A 68-residue minibinder against a bacterial AbiEii/AbiGii family protein

The starting design was a three-helix minibinder modeled against a bacterial nucleotidyl transferase of the AbiEii/AbiGii toxin family, or possibly one domain of it.

Target sequence: MFQQLLEQIGLGLDTLGIPYMVIGGQAVLLYGEPRLTRDIDVTVGVGPDRVADLLRLAKERNWRVLSENPPDFVEKTMVLPCLEPTSGVRVDFIFSISAYERQALGRARRESIGKAQVCFASVEDIMIHKIVAGRPRDLEDARIIVAKQQTIDIDYVRHWLREFERGLSENFCGRFEAVWNAARGSK

Starting binder sequence: MEDFEEIRKKIEKILEEMKKYGFSDEEIKRYERAIFDNIDKDPQKLALLLFSVQQYFLEFYRKLEEKQ

Modelled complex:
């Protein structure tokens, strides 16, 4: 876990008044087992109209912005990819507009990381992210989290996976049940 | 809250970027069909599609940067 970089992200976004949550591999380190990761993914609770504030933060922290025309890239893709050049760690900001993401941001939990309180997505929202992504590594991360966490609000996870199923014509609920059974039902 | 047309345009823009970075025609058509199949034009369901497309694009974009 990249303590100093997470501290800088948390303090910077709090100063800007931007709601956020750390997701992806850093959240897996929090809820699951340690594994090598070279990136920090951050969902920000603002749209692309706030890109100038994030570019200022990146400049203040000497992070390299990886897109050639950042405002245009963010408008098109809703992501701002950055690199911390000393460590080689990526810091990727993911802009959000969905009601799902807005309510997930409200469920984020603060964790003490060095001298800062850093917001991480809830374990349930990380489960949803991994099941929707559905790659073998994502499903393995999900299985480990299910095995290690005593309490997961299963009804919340199922509710949102049903919503994703309706929009995407995928069997996300079936995928979640397979992961759950692999973690709990084989014992 | 974004309306359906705004969200649809954002997804279409991301799909255009995905084409530039070598995503397969099959992957692109899957997302295009999901937009078309949103018969009730529910912007919240389309926003979930946007969330999925963003995550997939970011992972692919990282892999391209590693190869360079």

Helix 3 of the binder formed most of the interface. It ran from a largely nonpolar stretch of the target around Y100, F164 and L168, past I97, M78 and I94, to the target's acidic D39, D41 and D92. Helix 1 lay along target residues E75 to M78, and helix 2 reached target E170.

All structures and outcomes here were computed, not measured in a laboratory. Each step made one replacement in the binder and was compared with the reference, the best design up to that point.

Step 1. Following I14Y, the complex showed greatly impaired predicted binding. I14, in helix 1, had packed against target T77. The variant could not be placed reliably on the target, so its contacts were unknown, but a large aromatic ring plausibly did not fit the space that isoleucine had filled.

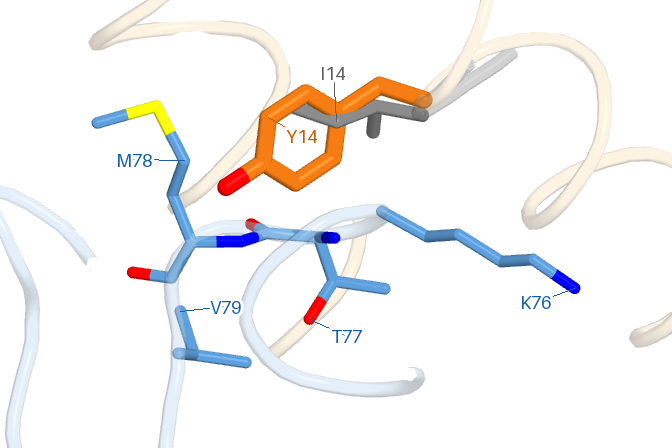
I14Y laid onto the earlier design's pose near target K76, T77, M78 and V79, with the old side chain gray, the new one orange and target residues blue. Throughout, dashed lines are the polar contacts of just the one model drawn; a bond that most other predictions lack is treated as absent in the text.

Step 2. The predicted binding call for L49A was a large loss. L49, in helix 3, had rested against target L168, and the alanine variant yielded no dependable model of the complex. Trimming leucine to a methyl group probably removed hydrophobic contact that held this end of the helix down.

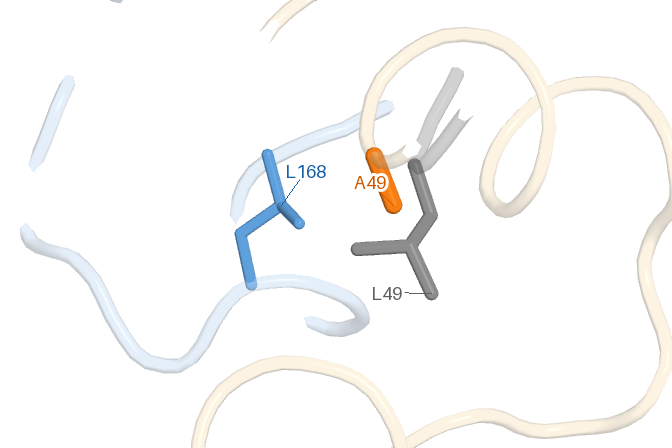
L49A beside target L168.

Step 3. The R30N variant probably bound the target less well, according to the prediction. R30, in helix 2, had formed a salt bridge with target E170. The variant's placement was uncertain, but asparagine is shorter and uncharged and could not have kept that ion pair.

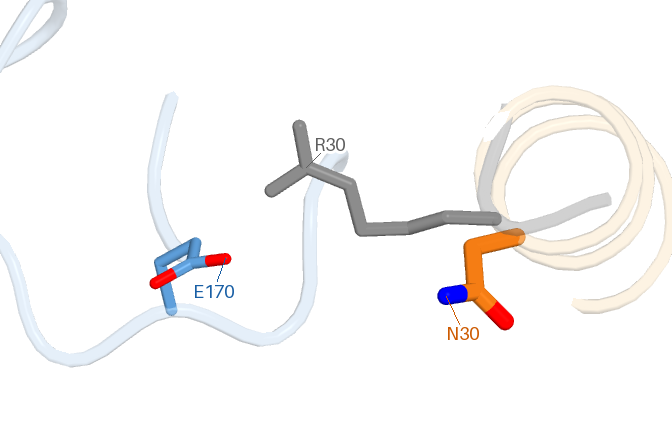
R30N beside target E170.

Step 4. Modeling suggested that, upon Q54M, the binder lost much of its affinity. Q54, midway along helix 3, had hydrogen-bonded to the backbone of target M78 and F95 while packing against M78. No trustworthy arrangement emerged with methionine, which is similar in size but lacks the amide and would likely have left those backbone groups without a partner.

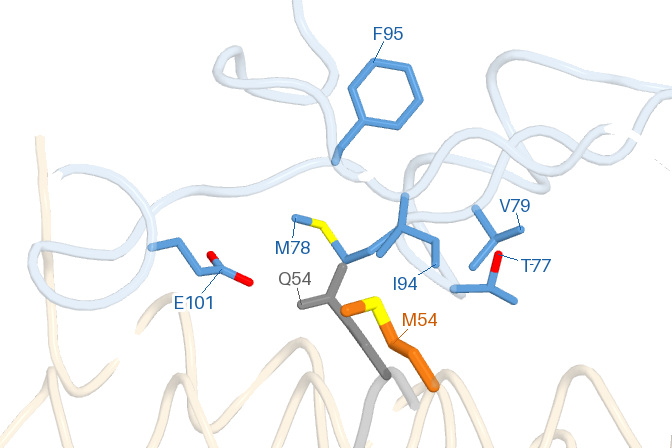
Q54M among target T77, M78, V79, I94, F95 and E101.

Step 5. Variant Q44L had lower predicted affinity than the reference. Q44, near the start of helix 3, had only grazed target A99, and the variant had no well-defined binding position. So faint a contact did not explain the loss, although a polar side chain may have suited this edge of the interface better.

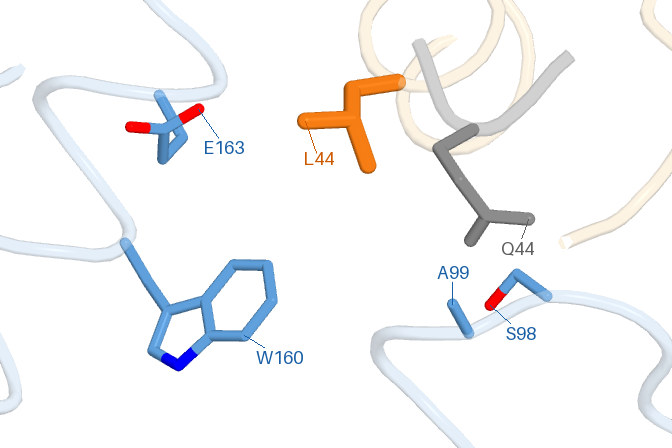
Q44L near target S98, A99, W160 and E163.

Step 6. For L48Y, the computed verdict on binding was unfavorable. L48, in helix 3, had nestled against target Y100, E163 and F164. The variant's position was left unresolved; a rigid, bulkier tyrosine may have crowded a site already bordered by aromatic rings.

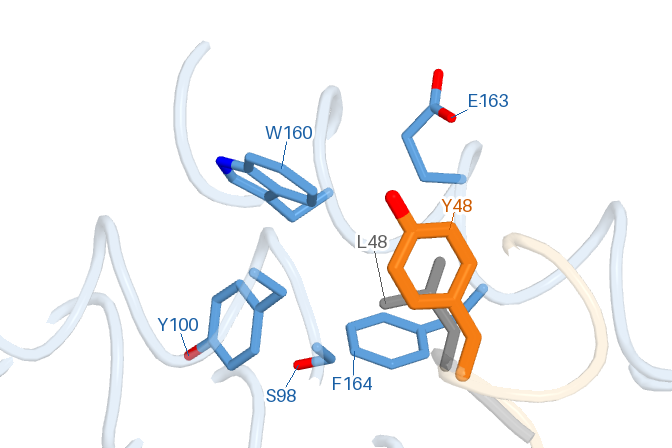
L48Y among target S98, Y100, W160, E163 and F164.

Step 7. Following L50I, the modeled complex showed severely impaired binding. L50, in helix 3, had leaned on target I97, and the variant found no convincing fit. Isoleucine has the same volume as leucine but branches closer to the backbone, which suggested that shape mattered here as well as hydrophobicity.

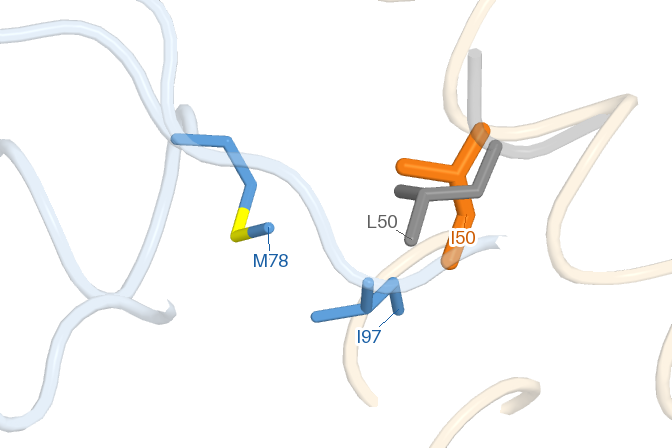
L50I near target M78 and I97.

Step 8. The predicted binding call for E66D was a gain. E66, near the end of helix 3, had made no lasting contact with the target, whereas D66 formed a salt bridge with target R38. The shorter side chain may have held the same negative charge in a better place. This variant became the reference.

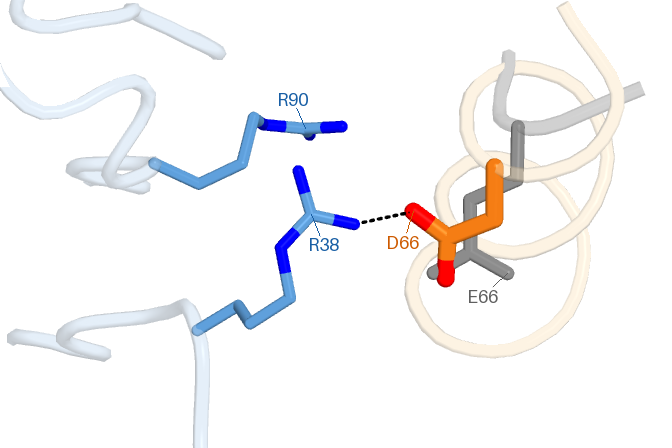
E66D near target R38 and R90.

Step 9. The I14Y variant, now carrying D66, was predicted to bind the target far worse. In this reference, I14 had packed against target T77 and shared a backbone-to-backbone hydrogen bond with target K76. Tyrosine again prevented a reliable placement, consistent with too little room where the chains ran so close.

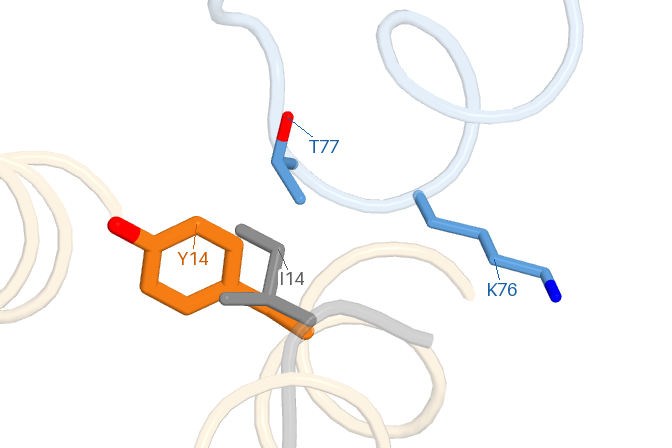
I14Y beside target K76 and T77.

Step 10. Modeling suggested that, upon E59D, the binder retained about the same affinity. E59, in helix 3, had lain against target R135 and formed a salt bridge with it, and D59 did both as well. The flexible arginine apparently accommodated either length of acid. The reference kept E59.

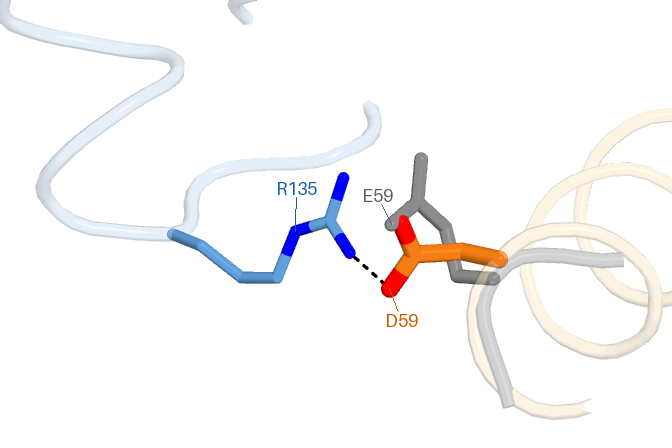
E59D beside target R135.

Step 11. Variant L50M had much lower predicted affinity than the reference. Here L50 had contacted both M78 and I97 of the target, and the methionine variant did not settle into a credible complex. Since isoleucine had also fared badly, the site seemed to need leucine's particular shape, which a flexible, unbranched chain could not supply.

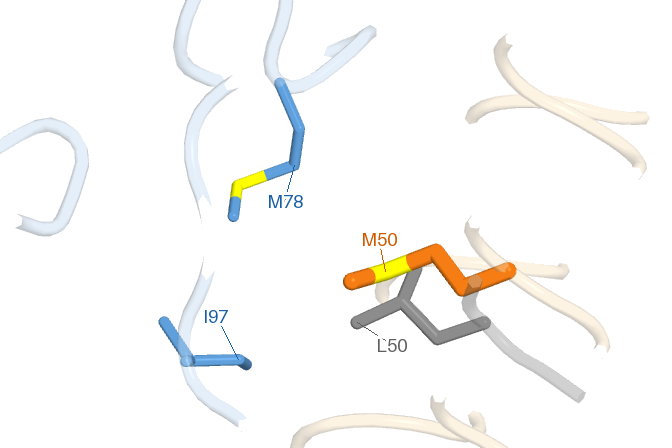
L50M near target M78 and I97.

Step 12. For Q55H, the computed verdict on binding was favorable. Q55, in helix 3, had only brushed target I23 and I94, whereas H55 packed against I94. The flat ring probably offered a better packing surface while remaining polar. Elsewhere, binder Q44 came into closer contact with target A99. The new reference carried H55 and D66.

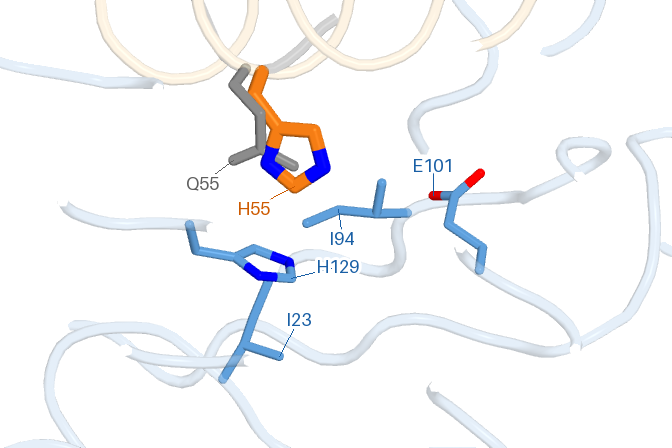
Q55H among target I23, I94, E101 and H129.

Step 13. Following E17D, the complex showed sharply impaired predicted binding. E17, in helix 1, had lain across target K76 and T77 and formed a salt bridge with K76. The variant's placement was unreliable. Aspartate kept the charge but, being one carbon shorter, may have been unable to preserve both the packing and the ion pair.

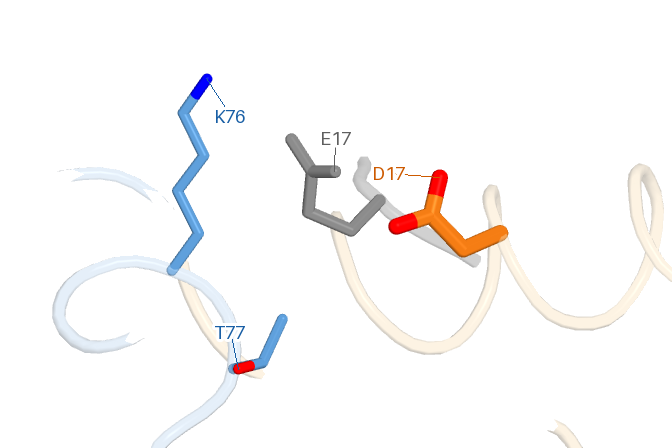
E17D beside target K76 and T77.

Step 14. The predicted binding call for Y56E was a gain. Y56, in helix 3, had had no consistent target contact, and E56 only just reached target R135. Elsewhere, binder R62 gained a backbone hydrogen bond to target R90, binder D66 formed a salt bridge with R90, and binder K63 no longer sat close to the like-charged R135. The benefit may have come from these shifts and from added negative charge near a basic patch. E56 joined H55 and D66 in the reference.

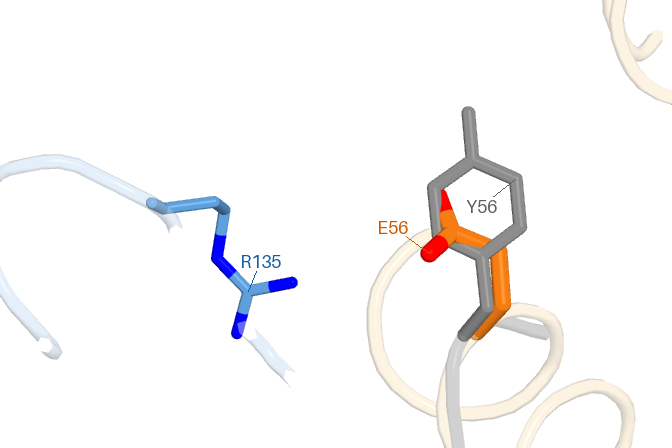
Y56E near target R135.

Step 15. The R62Y variant probably bound the target worse, according to the prediction. R62, in helix 3, had formed salt bridges with target D39, D41 and D92, whereas Y62 merely rested against target R90. Binder L58 also lost contact with target V79, and binder Y61 lost its hydrogen bond to the backbone of target L66. A new salt bridge between binder E56 and target R135 apparently did not make up for leaving the acidic cluster without its positive partner.

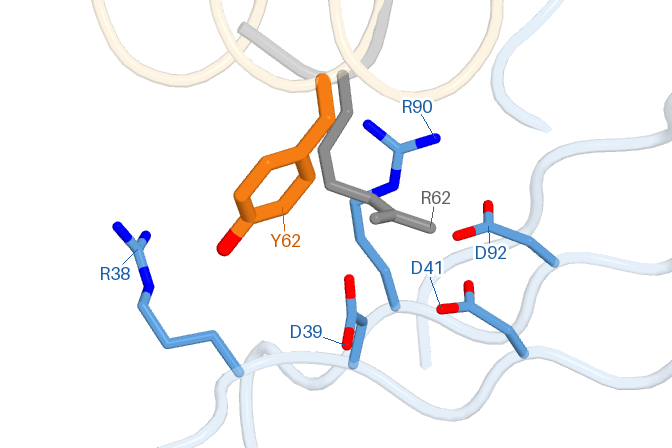
R62Y among target R38, D39, D41, R90 and D92.

The best design overall was the reference from step 14, carrying Q55H, Y56E and E66D. Its interface was modeled with confidence, and its predicted binding was far better than that of the starting design.

Final binder sequence: MEDFEEIRKKIEKILEEMKKYGFSDEEIKRYERAIFDNIDKDPQKLALLLFSVQHEFLEFYRKLEDKQ

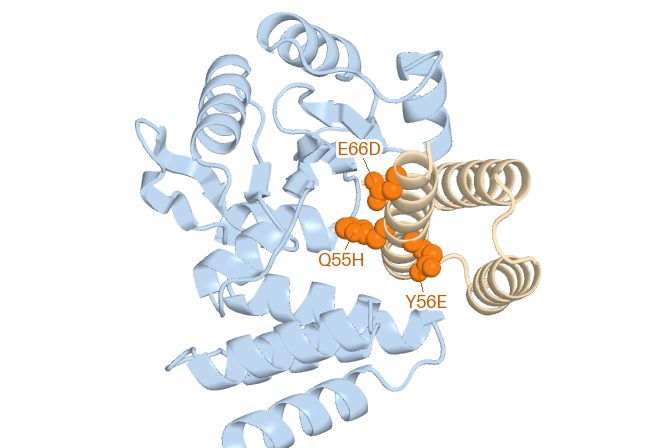
The final complex, with the target pale blue, the binder pale orange and the side chains that differ from the start as orange spheres.

For this target, the predictions favored a closely fitted nonpolar core: binder L48 against target Y100 and F164, L49 against L168, L50 against M78 and I97, and I14 against T77. Binder F51, F57, L58 and Y61 extended that packing but were not varied. Binder position 54 favored an amide able to hydrogen-bond to the target backbone, position 44 glutamine over leucine, and position 55 a histidine ring against target I94.

Around this core, the predictions favored complementary charges: binder R62 at the target's aspartate cluster, R30 at target E170, and a full-length glutamate at position 17 for target K76. Acids suited binder positions 56, 59 and 66, near the target's R135, R90 and R38, with either length tolerated at 59 and aspartate preferred at 66. They argued against enlarging, shrinking or reshaping the core side chains and against removing established polar partners. Every predicted gain came from a helix 3 position that had previously made little or no contact with the target.